Nanobody design against a Streptomyces carrier domain-containing protein

Target, the carrier domain-containing protein: MTPPQSLDDDAGDIMATQLAQAWHMTFGTPPDESSNFYEAGGQSIDAARMASAAAQSLPQVEDLDAHLMTSLLNEERWADVVRSGREFIAQSPRDPDLGTAG

Starting nanobody, numbered sequentially rather than by an antibody scheme: QVQLQESGGGLVQPGGSLRLSCAASGRISNIIASSWFRQAPGKEREFVAVAVERRGKTFYADSVQGRFTVSRDDAKNTVYLQMNSLKPEDTAVYYCAIDGRDERGRYRVYWGQGTQVTVSS

Co-folded model of the target and the binder:
């Protein structure tokens, strides 16, 4: 039995899909769970571009581009980048920042 | 509630140097990376430099490679950007950003307010 997906789970799925597409466009092959950004030939400009591309699909998640960039540069495996991104989305602006608090 | 404040910007001649500082008003736990971005009028904010804490590595945009150096002084809770051989195209508002975890272990990206750097004769 699969529990209902939350809005954070949907956003995480979108992020993972968009970042994988950016990876594929950048390196010419889709990532697998063990893919390493540096072994694929990634540079800091690639990380910034890929992160920006993926984050554009989720403008409601503040600072997602900055976090995805640092995750691509910091984590050793694609799976860890995705997990970090999902955790960021789940913890990032929950209540007031998109409402009237601005 | 932690805020970052940049300082050290200003007007400088081409070929000159500036050192930007970015001080945090409180503690940021488990810092992952300290970054600098810049935004020129009418352009999108662009990546400049990043210090990745765990790997002990720094990375730079091609346009600043060899001229800029990012560093962090943990004792002062401060991030620096040393900018040498400045060019007019370096003119922008420079922002620091720190990706880390708050006291509850939640990811947070903290941004400074920006400091103007103008490179002109």
């Amino acid at each position: 039995m699969t529990p209902p997906q939350s809005l954070d789970d949907d956003a995480g799925d979108i992020m993972a899909t968009q970042l994988a597409q950016a990876w594929h466009m950048t390196f010419g092959t889709p990532p697998d769970e063990s893919s390493n950004f540096y072994e694929a030939g990634g540079q800091s400009i690639d990380a910034a571009r890929m992160a920006s591309a993926a984050a554009q699909s989720l403008p409601q998640v503040e600072d997602l581009d900055a976090h995805l960039m640092t995750s691509l540069l910091n984590e050793e495996r694609w799976a860890d980048v995705v997990r970090s991104g999902r955790e960021f989305i789940a913890q990032s602006p929950r209540d007031p920042d998109l409402g009237t608090a601005g | 509630q932690v805020q970052l404040q940049e300082s050290g910007g200003g007007l400088v001649q081409p070929g000159g140097s500036l050192r930007l500082s970015c001080a945090a008003s409180g503690r940021i736990s488990n810092i992952i990376a300290s970054s600098w971005f810049r935004q020129a009028p009418g352009k999108e904010r662009e990546f400049v430099a990043v210090a990745v804490e765990r790997r002990g590595k720094t990375f730079y945009a091609d346009s600043v490679q060899g001229r800029f150096t990012v560093s962090r002084d943990d004792a002062k809770n401060t991030v620096y950007l040393q900018m040498n051989s400045l060019k007019p195209e370096d003119t922008a508002v420079y922002y620091c950003a720190i990706d880390g975890r708050d006291e509850r272990g939640r990811y947070r990206v903290y941004w400074g307010q920006g400091t103007q750097v103008t490179v002109s004769s």

All structures and binding effects here were computed, not measured.

Round 1 combined D99->Y and Y107->L in CDR3, and the variant was predicted to be far less able to bind. D99 had hydrogen-bonded to target H67 and T70, while Y107 had packed on target H67, E87 and F88 and hydrogen-bonded to S84 and Q91. The variant could not be placed reliably, and either substitution could have been responsible.

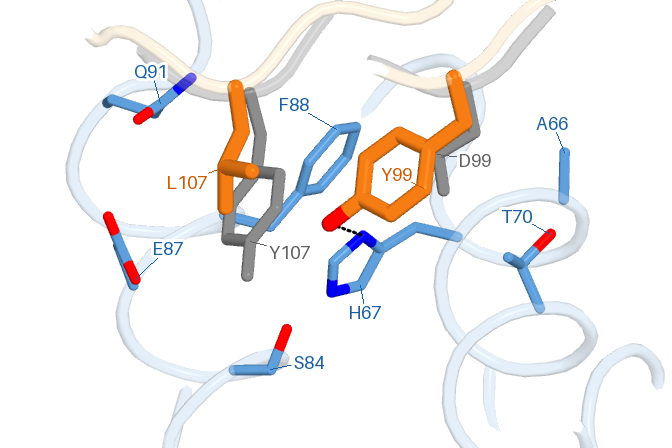
D99->Y and Y107->L near target H67, T70 and F88, with old side chains gray, new ones orange and target residues blue. Throughout, dashed lines are the polar contacts of just the one model drawn; the description keeps to bonds found in a majority of the models.

With I32->T in CDR1 and V52->Y in CDR2, round 2 severely undermined the modelled interaction. I32 had rested against target N74, and V52 had grazed L73 and N74. No dependable pose emerged; tyrosine may have been too bulky there.

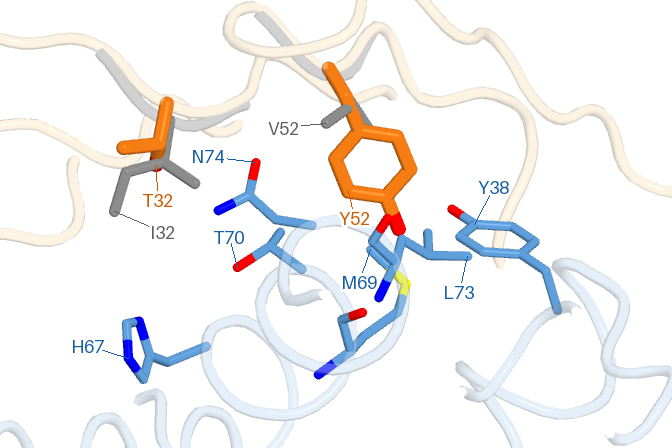
I32->T and V52->Y, overlaid on the earlier pose, near target L73 and N74.

Round 3 paired F59->L in CDR2 with G105->N in CDR3 and was roughly neutral for predicted binding. The smaller L59 kept target S44 and L73 but lost Y38, which binder K57 picked up. N105 only brushed target E87. Binder R45 gained a salt bridge to target D65, while R106 lost its hydrogen bond to target Q91. These shifts may have cancelled, and the starting design remained the current lead.

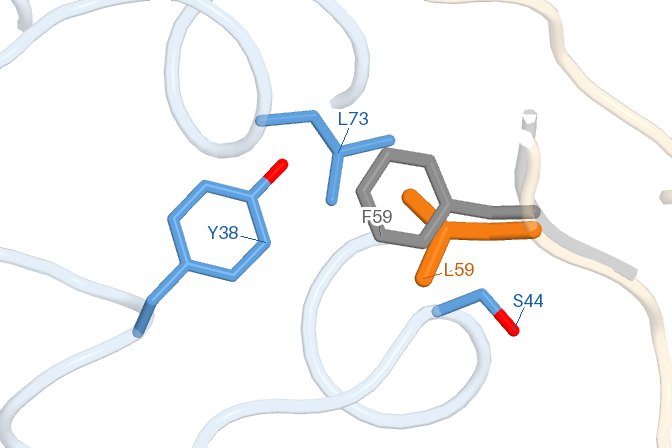
F59->L beside target Y38, S44 and L73.

Following V52->I and R54->L in CDR2, the round 4 complex was computed to be less stable. Both original residues had only skimmed target N74, with V52 also near L73. The more hydrophobic pair gave no trustworthy pose, which those faint contacts did not explain.

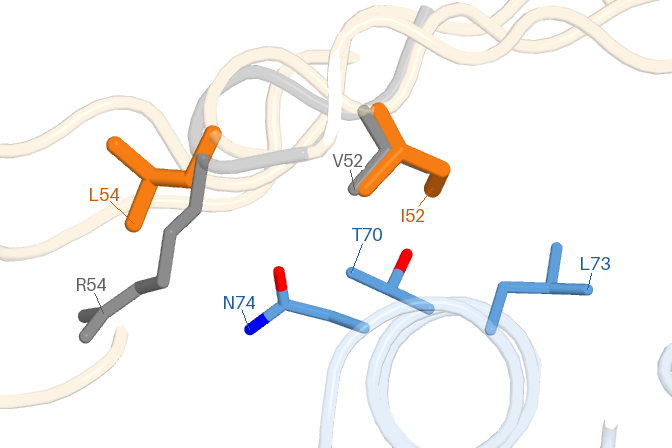
V52->I and R54->L near target T70, L73 and N74.

Round 5, I32->T with R54->K, was predicted to bind more loosely than the current lead. K54 gained packing and a backbone hydrogen bond with target N74, plus a salt bridge to E75. However, the shorter, polar T32 nearly lost N74, and binder W111 stopped packing on target D63. The lost packing possibly outweighed the new bonds.

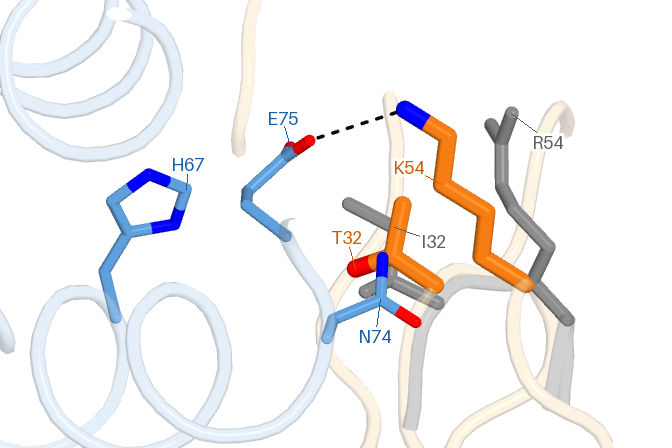
I32->T and R54->K near target H67, N74 and E75.

In round 6, the expected effect of F59->Y and Y107->T on affinity was strongly detrimental. F59 had lain against target Y38, S44 and L73, and the variant's placement was uncertain. Threonine may have been too short to cover target H67 and F88 as Y107 had.

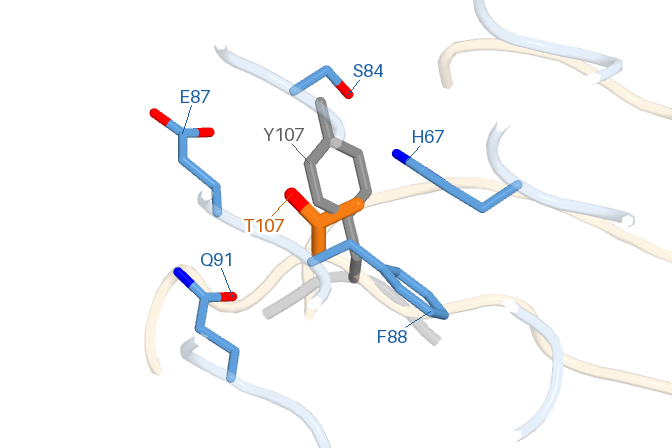
Y107->T near target H67, E87 and F88.

The round 7 variant, A33->V in CDR1 with F59->L, was predicted to be much less able to bind and had no reliable pose. Since L59 had been tolerated in round 3, suspicion fell on position 33, where alanine sat against target T70 and a branched valine might not fit.

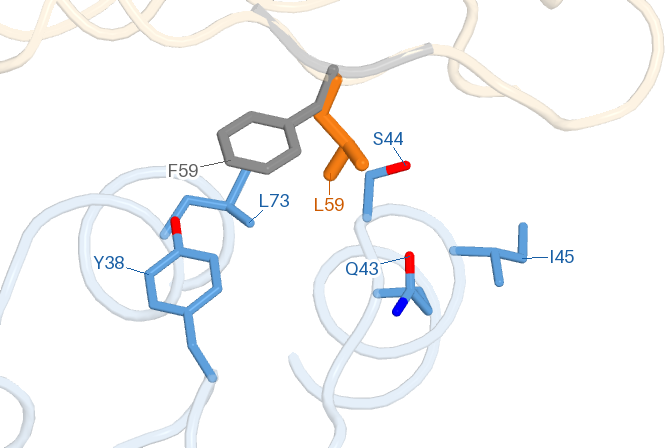
F59->L, overlaid on the earlier pose, near target Y38, S44 and L73.

With F59->E and V109->P in round 8, the computed interaction was badly undermined. CDR3 residue V109 had packed on target D63, A66 and F88, and no clear binding arrangement remained. Proline could have distorted the backbone, or glutamate's charge could have been unwelcome beside target L73.

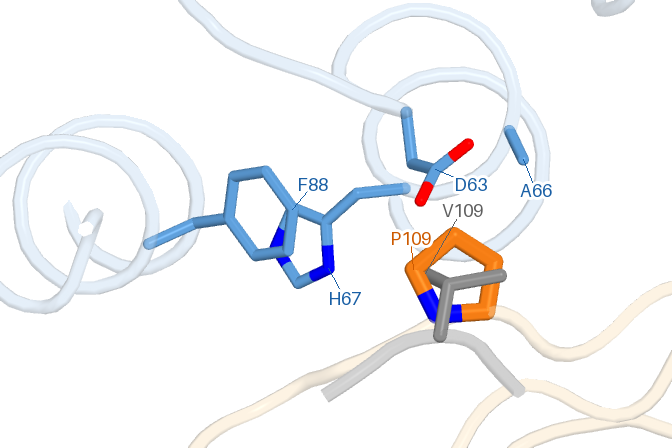
V109->P near target D63, A66 and F88.

Round 9 brought D99->S and Y107->N, a large downgrade to predicted binding. The complex could not be modelled with confidence. Serine may have fallen short of target H67, and asparagine offered little nonpolar surface for target F88.

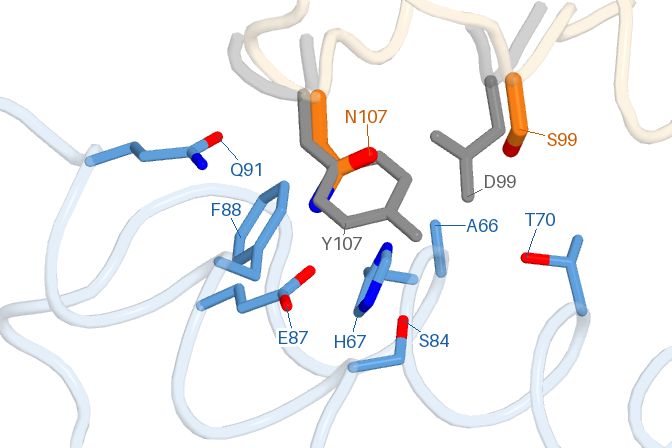
D99->S and Y107->N near target H67, T70 and F88.

After R101->Y and Y107->F in CDR3, the round 10 complex was predicted to be far less stable, with its pose unresolved. Tyrosine removed the charge behind R101's salt bridge to target E87, and phenylalanine removed the hydroxyl that could bond to target S84. The two effects could not be separated.

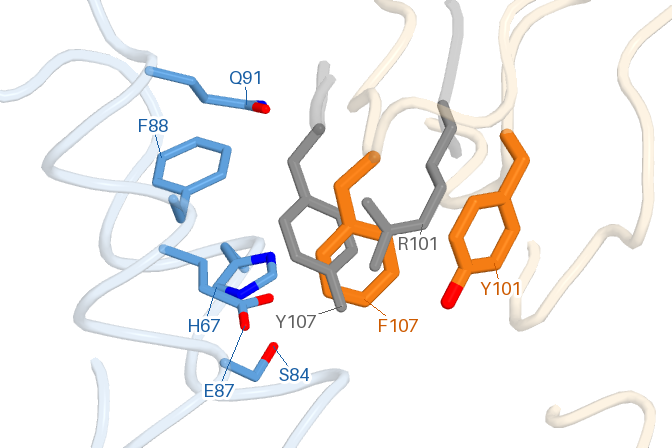
R101->Y and Y107->F near target S84, E87 and F88.

Round 11, F59->Y with Y107->L, was predicted to bind more tightly and became the current lead. L107 kept the packing on target H67, E87 and F88 and the backbone hydrogen bond to Q91, losing the bond to S84. Y59 retained only target L73, so these contacts did not explain the gain. Hydrophobic coverage at 107 did appear sufficient without a ring, which pointed to D99->Y in round 1 and Y107->T in round 6 as the likelier liabilities.

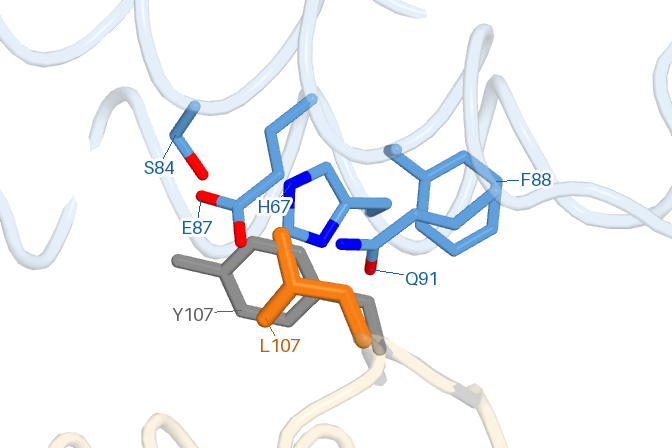
Y107->L beside target H67, S84, F88 and Q91.

In round 12, the expected effect of R108->L and V109->A in CDR3 was sharply detrimental. In the current lead, R108 hydrogen-bonded to the backbone of target Q91, and V109 packed on target D63, A66, H67 and F88. No credible pose was found. Leucine's side chain could not donate that bond, and alanine presumably filled less space.

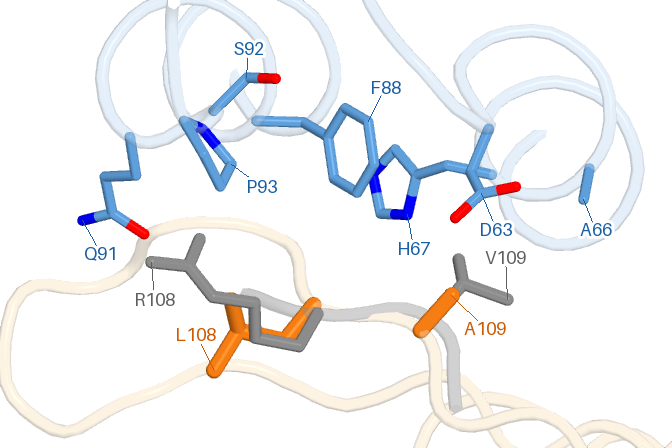
R108->L and V109->A, overlaid on the earlier pose, near target D63, F88 and Q91.

The round 13 variant, A33->G with R106->Q in CDR3, was predicted to be far better able to bind and became the current lead. G33 largely gave up target T70, while binder I32 moved onto it from N74. Binder E53 gained a backbone hydrogen bond to target N74, and D99 lost its bond to target T70. Q106 packed on target Q91 as arginine had. Removing the methyl at 33 may have let the loops settle differently, although neither substitution was tested alone.

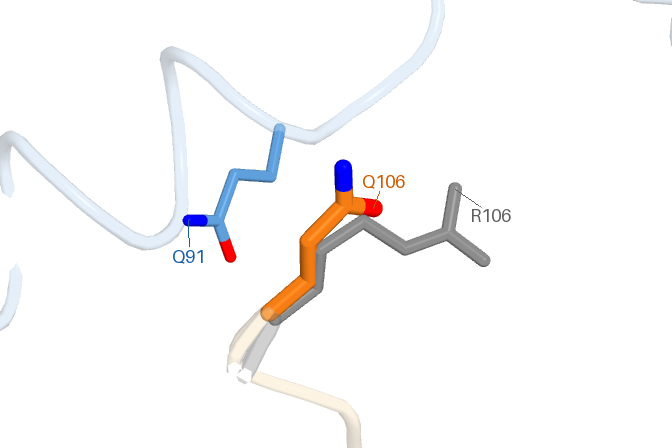
R106->Q beside target Q91.

With R54->Q and D99->Y in round 14, the modelled interaction was greatly undermined and the pose became unreliable. By then R54 hydrogen-bonded to target N74, packed on N74 and E76, and formed a salt bridge with E75. Glutamine lacked the charge for that acidic loop, and tyrosine again displaced the aspartate bonded to target H67.

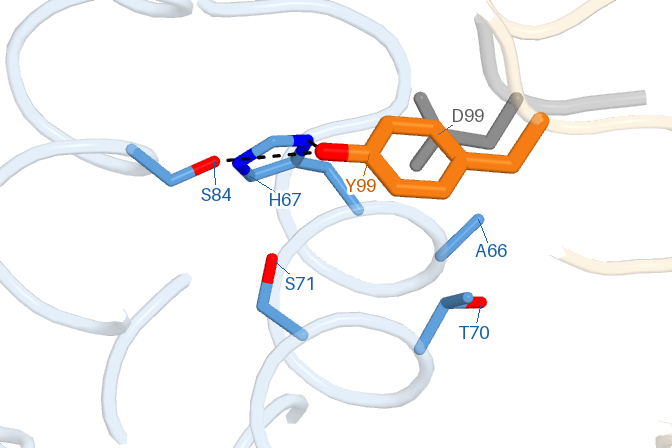
D99->Y near target A66, H67 and T70.

Round 15 introduced K57->R and Y59->Q in CDR2, an upgrade to predicted binding that became the current lead. K57 had made no lasting contact, whereas R57 packed on target Y38, plausibly because its flat guanidinium suited an aromatic ring. Q59 still packed on Y38 but gave up the hydrogen bond to it and the L73 contact that Y59 had by then. Binder W111 lost its packing on target D63. Given these losses, the contacts explained the gain only partly.

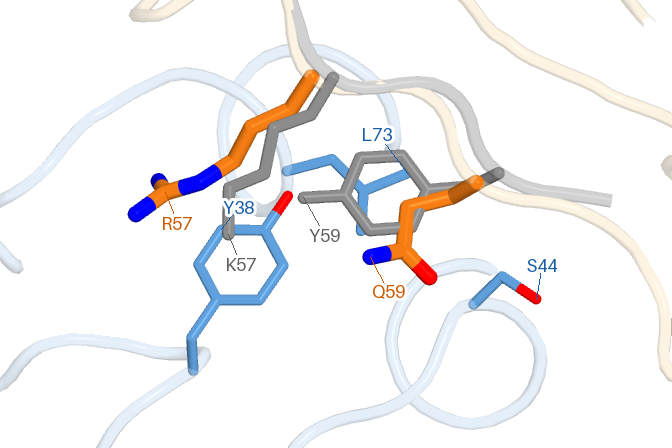
K57->R and Y59->Q near target Y38, S44 and L73.

Following D99->V and G105->A, the round 16 complex was computed to be much less stable and could not be positioned with certainty. Valine's side chain could not hydrogen-bond to target H67 as D99 had. G105 had only grazed target E87 and Q91, and asparagine had been tolerated there, so position 99 seemed the likelier cause.

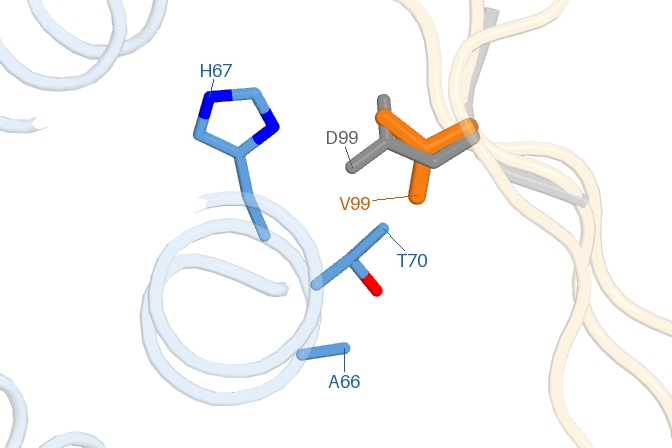
D99->V, overlaid on the earlier pose, near target A66, H67 and T70.

Round 17, L107->F with V109->W, was predicted to bind more loosely than the current lead. F107 matched leucine's contacts, and W109 added target A66 to D63, H67 and F88. Binder Q59 and W111 also gained packing on target L73 and D63, respectively. The extra contacts did not account for the decline, though neighbouring large rings may have been crowded.

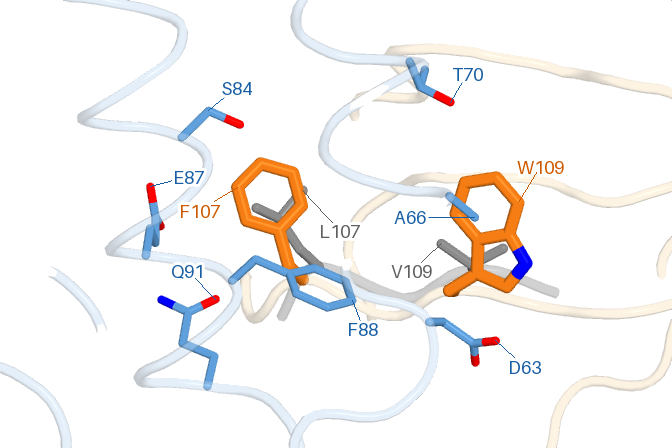
L107->F and V109->W near target D63, A66 and F88.

The best design was the round 15 variant, which carried A33->G, K57->R, F59->Q, R106->Q and Y107->L. It had a confidently modelled interface and was predicted to bind far better than the start.

Final sequence: QVQLQESGGGLVQPGGSLRLSCAASGRISNIIGSSWFRQAPGKEREFVAVAVERRGRTQYADSVQGRFTVSRDDAKNTVYLQMNSLKPEDTAVYYCAIDGRDERGQLRVYWGQGTQVTVSS

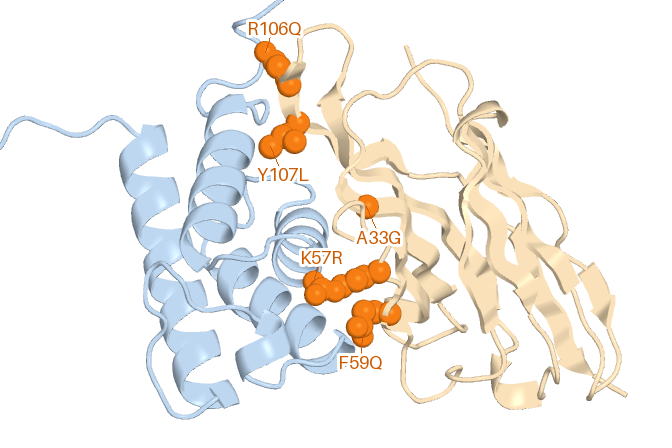
The final complex, with the target pale blue, the binder pale orange and side chains that differ from the start as orange spheres.

Overall, the predictions favored medium-sized hydrophobic residues, L107 and V109, against target H67 and F88. Around them, binder D99 hydrogen-bonded to target H67, R101 paired with E87, R108 bonded to the Q91 backbone and W111 bonded to D63. Glutamine served at 106. Framework F37 and F47 covered target M69, and the Y60 backbone bonded to target S44.

The favored design also had glycine at 33, with I32 against target T70 and V52 against L73 and N74. Positive R54 and R55 met target E75 and E76, while R57 and Q59 lay on target Y38.

The predictions disfavored replacing D99, removing the charge at 54, 101 or 108, shortening I32, enlarging 33 or 52, placing glutamate at 59, and using small polar residues at 107 or alanine, proline or tryptophan at 109. Because every substitution was tested in a pair, these preferences remained inferences at the level of single positions.